Student: A loop phenylalanine flanked by acidic residues marks this site on ribosome-binding factor A from Ilumatobacteraceae.

The target sequence is: MARGRNSGGHRYPRSARVGETLREIIAEELVRIDDERLEFVTVTGIDVDNELNRAHVYFDSLAGEEGDDEIIEALNDHRTRLQSSIGKQIRAKKTPILDFQADIALRSAERIDDILREDRQRRSES

The starting binder, a nanobody, is: QVQLQESGGGLVQPGGSLRLSCAASGFTFSDYGMSWVRQAPGEGREWVSSIGSKRGTTYYADSVKGRFTIARDNVKNTLYLLMDSLKSDDTAVYYCARAEKGSAHLTSWGQGTQVTVSS

Co-folded model of the target and the binder:
Amino acid sequence: MARGRNSGGHRYPRSARVGETLREIIAEELVRIDDERLEFVTVTGIDVDNELNRAHVYFDSLAGEEGDDEIIEALNDHRTRLQSSIGKQIRAKKTPILDFQADIALRSAERIDDILREDRQRRSES
Amino acid sequence: QVQLQESGGGLVQPGGSLRLSCAASGFTFSDYGMSWVRQAPGEGREWVSSIGSKRGTTYYADSVKGRFTIARDNVKNTLYLLMDSLKSDDTAVYYCARAEKGSAHLTSWGQGTQVTVSS
Repeated sequence: MARGRNSGGHRYPRSARVGETLREIIAEELVRIDDERLEFVTVTGIDVDNELNRAHVYFDSLAGEEGDDEIIEALNDHRTRLQSSIGKQIRAKKTPILDFQADIALRSAERIDDILREDRQRRSES
Repeated sequence: QVQLQESGGGLVQPGGSLRLSCAASGFTFSDYGMSWVRQAPGEGREWVSSIGSKRGTTYYADSVKGRFTIARDNVKNTLYLLMDSLKSDDTAVYYCARAEKGSAHLTSWGQGTQVTVSS
């Protein structure tokens, strides 16, 4: 039944589905934000608290560690917009507070694969 | 609609230099980040360099830092890659690519230009 960090329900399947949905919403909204600081930024993952109070949003970029502070500042400048987009799309009674941080653990290996993988699929399908 | 045409490749000796160009049309060039990607025979594609759309911030793969310079001319709608101190490991087809807005993902690609570094 429950196999989570918390005692109360189906933590992993429900939490993972909510996290995946939030990641997609954030990624789509980032495409619409015209801010050069975010031009080469990818959301790599999201961890959501069981109670939907806070979501930890992980990112990577071509700028590497040296660019992290500027990117976090840019994401924080747009936080209300990102949280509003979530609230509209999931129709929840509350929207989690977004906390942005660099995905240092997966940084180098995942960035290059993400840049190249999706474009090959899109190009071959067009 | 989007068109990217690379040129400037060729045969060069180790230690030599080349300048690649990429002519862009069919979109507002100045609104997009641009990248160079290369593919050596029998290998997967390798990201080389990227340049931002507004401030022109440049990014380089470790394998080319200090030897290659990316630049763009938004008046001529042209992307450049200046390659110095070329090595045999730089032999590849070089592609110009346009990044998707708000992303590092490359959505449009040119046909490529061959660079061969050989003694």

How do they meet?

Tutor: Every structure and outcome here is a computed prediction, and none is measured. Numbering runs sequentially along each chain, without an antibody scheme. Binder S50, Y59 and A104 rest against that phenylalanine, target F40, while CDR2 hydrogen-bonds to target E36 and E39. Each step edits the parent sequence, the best design so far, which changes only when a variant beats it.

Student: Is binding better after S53F and S103N?

Tutor: No, it is predicted to be worse. Both serines, in CDR2 and CDR3, hydrogen-bond to target E39, and the variant has no reliable pose. Phenylalanine lacks the hydroxyl of S53, which may contribute.

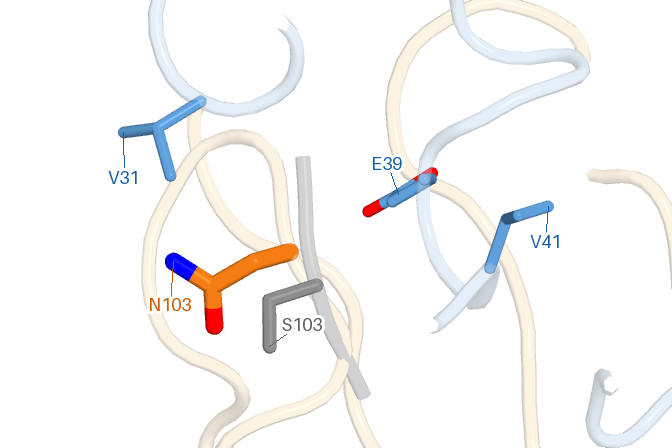
S103N, with the old side chain gray, the new one orange, and target V31, E39 and V41 blue. Throughout, dashed lines are the polar contacts of just the one model drawn; the text counts only contacts that most of the models share.

Student: Would you expect S50L and R55I, in CDR2, to destabilise the complex?

Tutor: Yes, that is the prediction. In the parent sequence, S50 touches target F40 and R55 forms a salt bridge with target E70. The variant's placement is too uncertain to show what goes amiss.

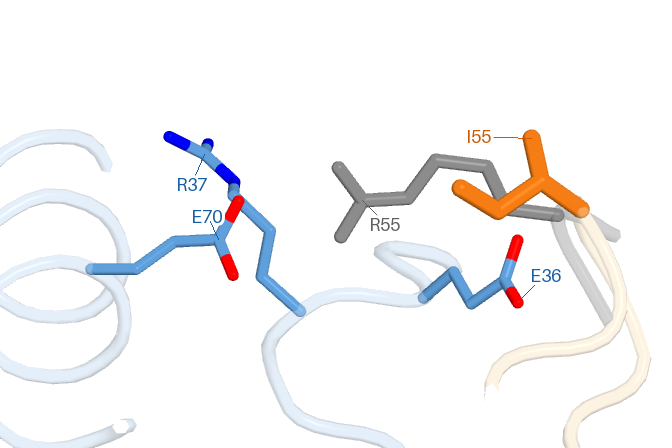
R55I, overlaid on the earlier pose, near target E36, R37 and E70.

Student: My colleague thinks R55K with A104N binds more poorly. Is that true?

Tutor: No, predicted binding is comparable, so the parent sequence stays. K55 loses the salt bridge, while N104 in CDR3 trades contact with target I115 for hydrogen bonds to target T42. These changes may offset each other.

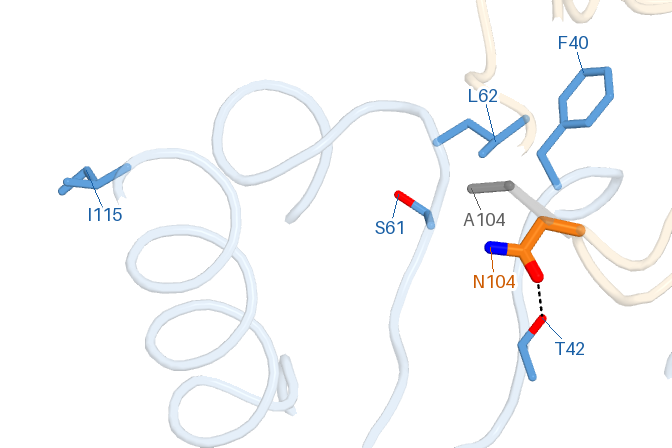
A104N beside target F40, T42, L62 and I115.

Student: Is the variant with G33Y and H105K a poorer binder?

Tutor: Yes, far poorer in the prediction, with no trustworthy pose. The backbone of G33, in CDR1, bonds to target E39, whereas H105 in CDR3 only grazes target D114 and I115. Tyrosine may not fit where glycine sits so close.

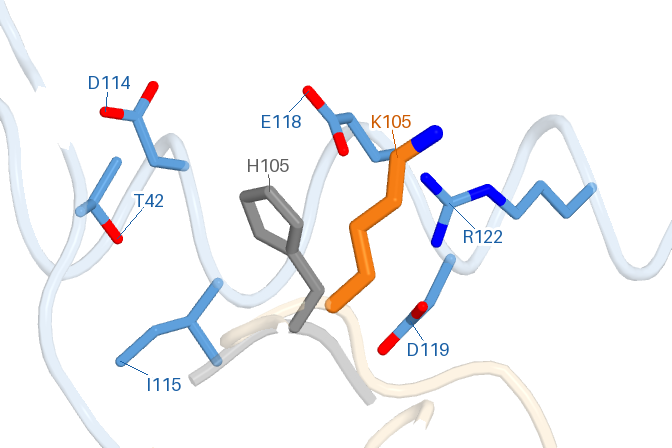
H105K, overlaid on the earlier pose, near target D114 and I115.

Student: Where does G33L with L106I land relative to the parent sequence?

Tutor: Below it, as modelled, and without a dependable pose. Again the glycine near target E39 acquires a side chain, though reshaping L106, a CDR3 contact with target I115, could also matter.

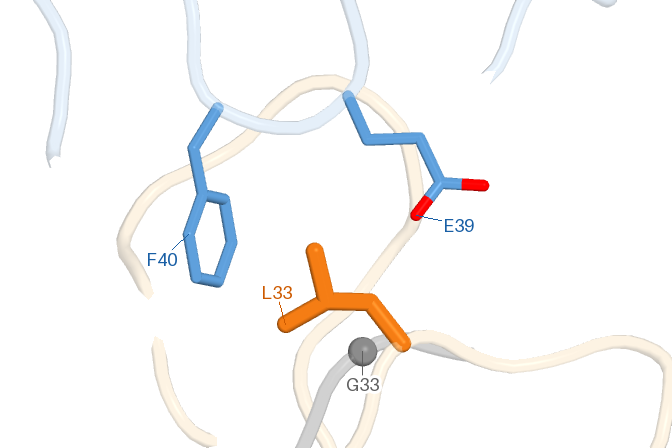
G33L beside target E39 and F40.

Student: Do S50Y and R55L make a better or a worse binder?

Tutor: A worse one, by prediction. Tyrosine might crowd target F40 where serine fits, and leucine cannot form the bridge to target E70, but the pose is too doubtful to tell.

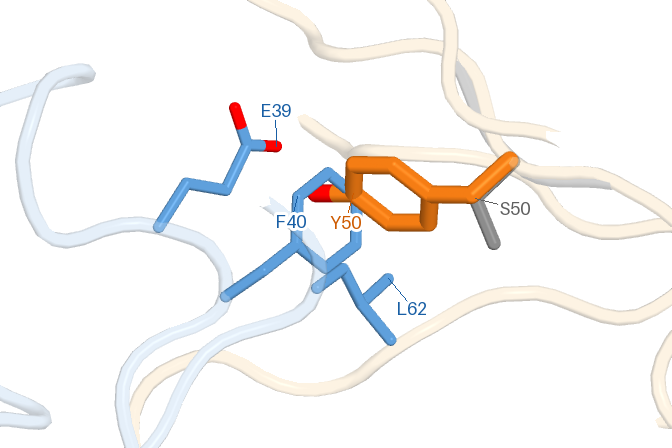
S50Y, overlaid on the earlier pose, near target E39, F40 and L62.

Student: Is binding better after R55L with A104Y?

Tutor: Better, yes, in the prediction, and both replacements carry forward. L55 lies against target E36. Y104 keeps alanine's contacts with target F40, L62 and I115 and also reaches T42, D60, S61 and D114. That broader packing may help, and the salt bridge from binder position 55 appears dispensable.

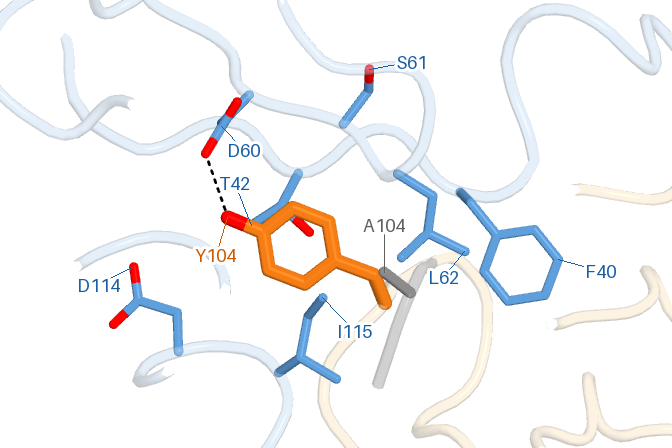
A104Y among target F40, T42, D60, L62 and I115.

Student: Would you expect S35V and Y104A to destabilise the complex?

Tutor: No, it is predicted to be stabilised, and both are kept. S35 in CDR1 has no steady contact, but valine meets target F40 and L62, a natural hydrophobic match. The binder shifts, A104 pairs backbone to backbone with target V41, and binder W47 reaches target A63 and G64. Removing the ring may let CDR3 approach the target strand.

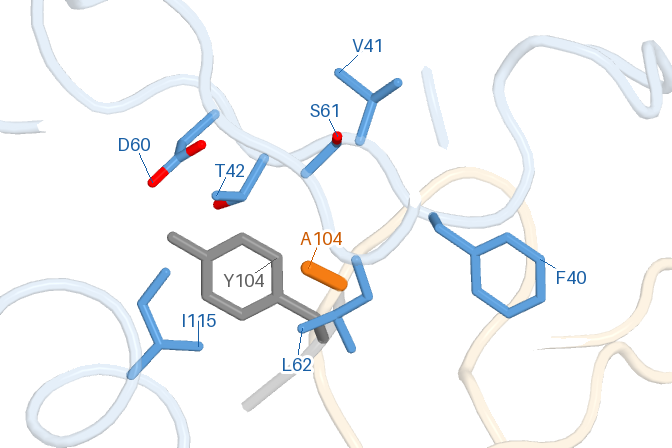
Y104A beside target F40, V41, T42 and L62.

Student: Is my colleague right that K101I with G102V, in CDR3, binds more poorly?

Tutor: Yes, the prediction agrees. Both original residues only brush the target around L30 and V31, and neither replacement finds steady contact. Nearby, binder S103 and A104 lose their backbone bonds to target E39 and V41, so the loop may need glycine's flexibility.

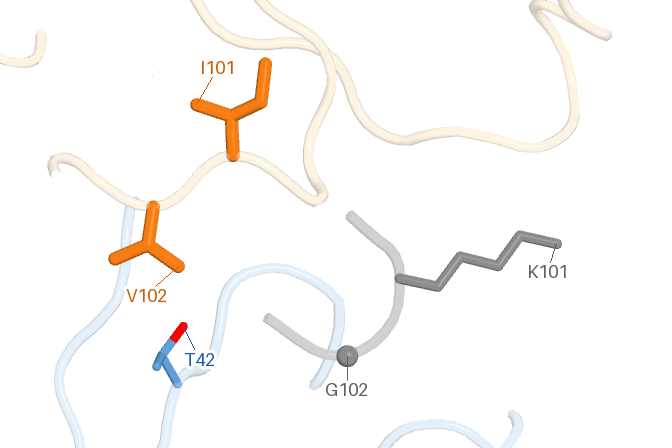
K101I and G102V near target T42, with the old binder overlaid on the new pose.

Student: Is the variant with Y59L and G102L a poorer binder?

Tutor: Yes, it is predicted to be much poorer, and has no convincing pose. Y59 in CDR2 touches target F40 and A63 and hydrogen-bonds to E70, a bond leucine's side chain cannot make. Losing binder G102 is again a possible cause too.

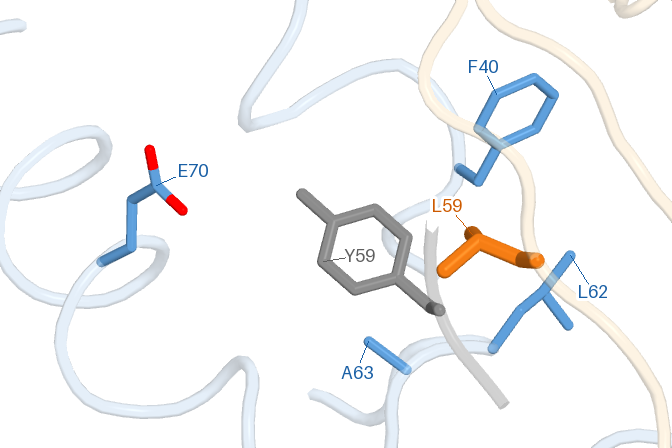
Y59L beside target F40, A63 and E70.

Student: Where does S50M with L55H land?

Tutor: Below the parent sequence in predicted binding. H55 keeps leucine's contacts with target E36. M50 touches more of the target but gives up serine's hydrogen bond to the backbone of target L62. The pose shifts and binder A104 loses its bond to target V41, perhaps because of the added bulk.

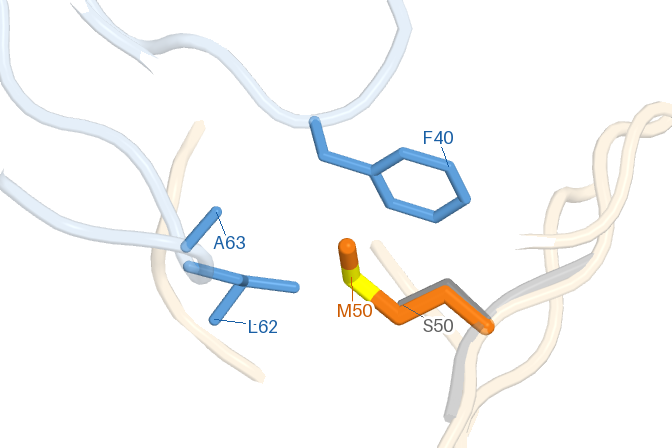
S50M near target F40, L62 and A63, with the old binder overlaid on the new pose.

Student: Do S53K and K54I, in CDR2, make a better or a worse binder?

Tutor: A worse one, as computed, although K53 gains a salt bridge with target E39. Position 54 exchanges its backbone bond to target E36 for packing, and binder G33 loses its bond to E39. The charge pair may not repay those losses.

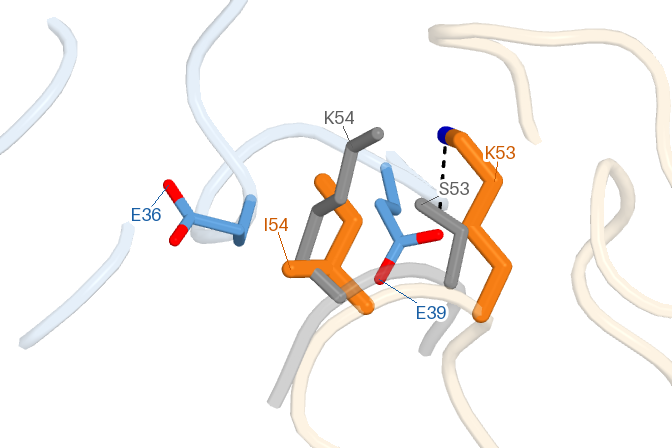
S53K and K54I beside target E36 and E39.

Student: Is binding better after A104Y with L106S?

Tutor: No, it is predicted to be far worse. Tyrosine packs broadly but lacks alanine's backbone pairing with target V41, and S106 abandons leucine's contacts with target L62 and L116. Since Y104 features in an earlier gain, the shifted pose or the lost leucine may explain the difference.

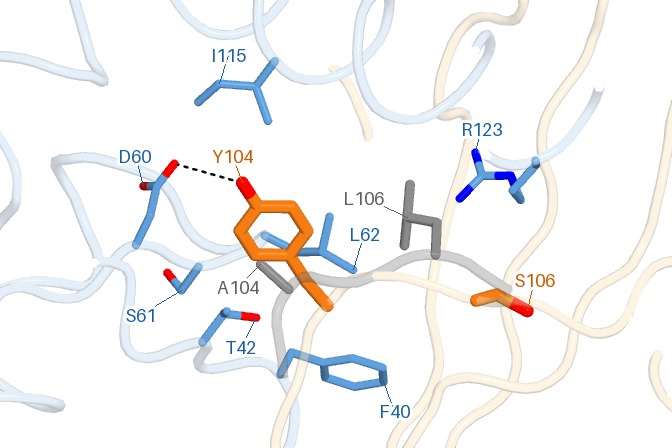
A104Y and L106S among target F40, D60, L62 and I115.

Student: Would you expect V35S and T57S to destabilise the complex?

Tutor: Yes, greatly, according to the prediction. S35 loses valine's hold on target F40 and L62, and S57 in CDR2 loses a backbone bond to target E36. Contacts that binder W47 and S50 gain alongside V35 also vanish, suggesting that valine supports this pose, though its effect is not isolated.

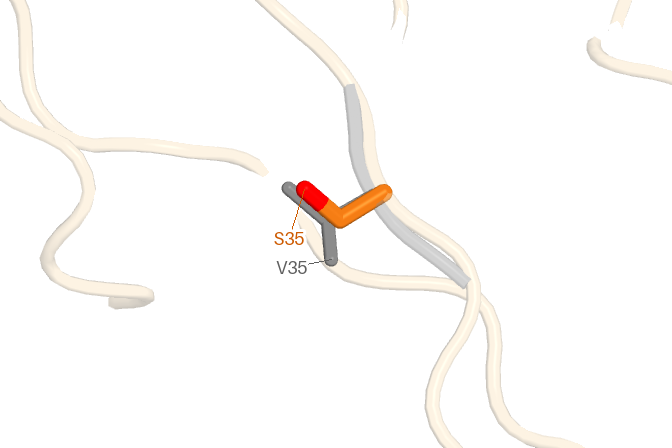
V35S, with the old binder overlaid on the new pose.

Student: My colleague expects L106N with T107V, in CDR3, to bind more poorly. Do you agree?

Tutor: No, it is predicted to bind more strongly, and both replacements stay. Position 106 leaves target L62 and L116 and merely skims R120 and R123, while position 107 goes from grazing target R123 to resting on L116. Binder H105 gains hydrogen bonds to target T42. Together these may outweigh the bonds to target E39 that binder G33 and S103 lose.

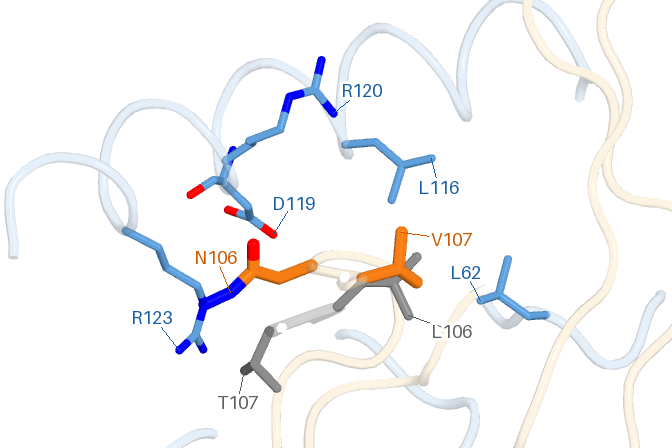
L106N and T107V near target L62, L116, R120 and R123.

Student: Is the variant with G33N and S50Y a poorer binder?

Tutor: Yes, predicted binding is far poorer, and no credible pose emerges. G33 lies just beside target E39 and F40, while S50 touches F40 and bonds to the backbone of target L62. Either spot may lack room for a larger residue.

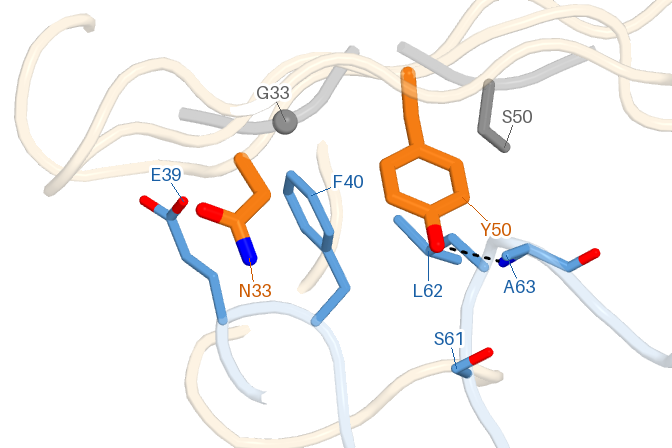
G33N and S50Y beside target E39, F40 and L62.

Student: Which design is best overall?

Tutor: The one carrying S35V, R55L, L106N and T107V. It is predicted to bind far better than the start, with a confidently modelled interface.

Its sequence is: QVQLQESGGGLVQPGGSLRLSCAASGFTFSDYGMVWVRQAPGEGREWVSSIGSKLGTTYYADSVKGRFTIARDNVKNTLYLLMDSLKSDDTAVYYCARAEKGSAHNVSWGQGTQVTVSS

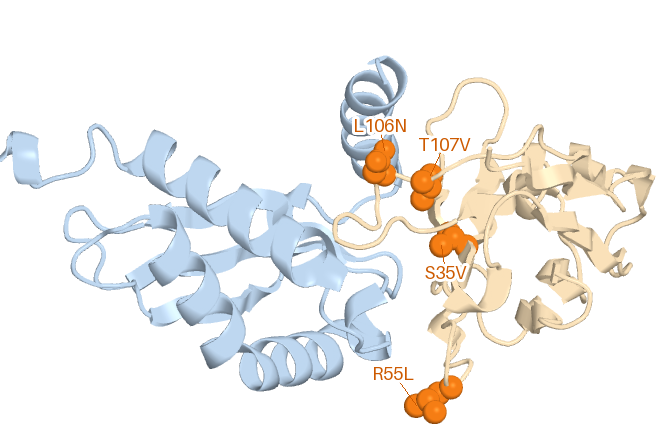
The final complex, with the target pale blue, the binder pale orange and side chains that differ from the start as orange spheres.

Student: What does this target want from a binder?

Tutor: The predictions favor hydrophobic cover around target F40 and L62, from binder V35, W47 and Y59, with a small hydrogen-bonding serine at 50. They also favor a nonpolar partner for target L116, such as V107. In CDR3, a small A104 pairs with the backbone of target V41, and polar H105 bonds to target T42. The target's acidic E36 and E39 take hydrogen bonds from binder S53, T57 and the CDR2 backbone, with no positive charge needed at 53 or 55.

They disfavor enlarging binder G33, S50, S53 or G102, since every such variant fares worse. Because the replacements all come in pairs, each single-position preference remains an inference.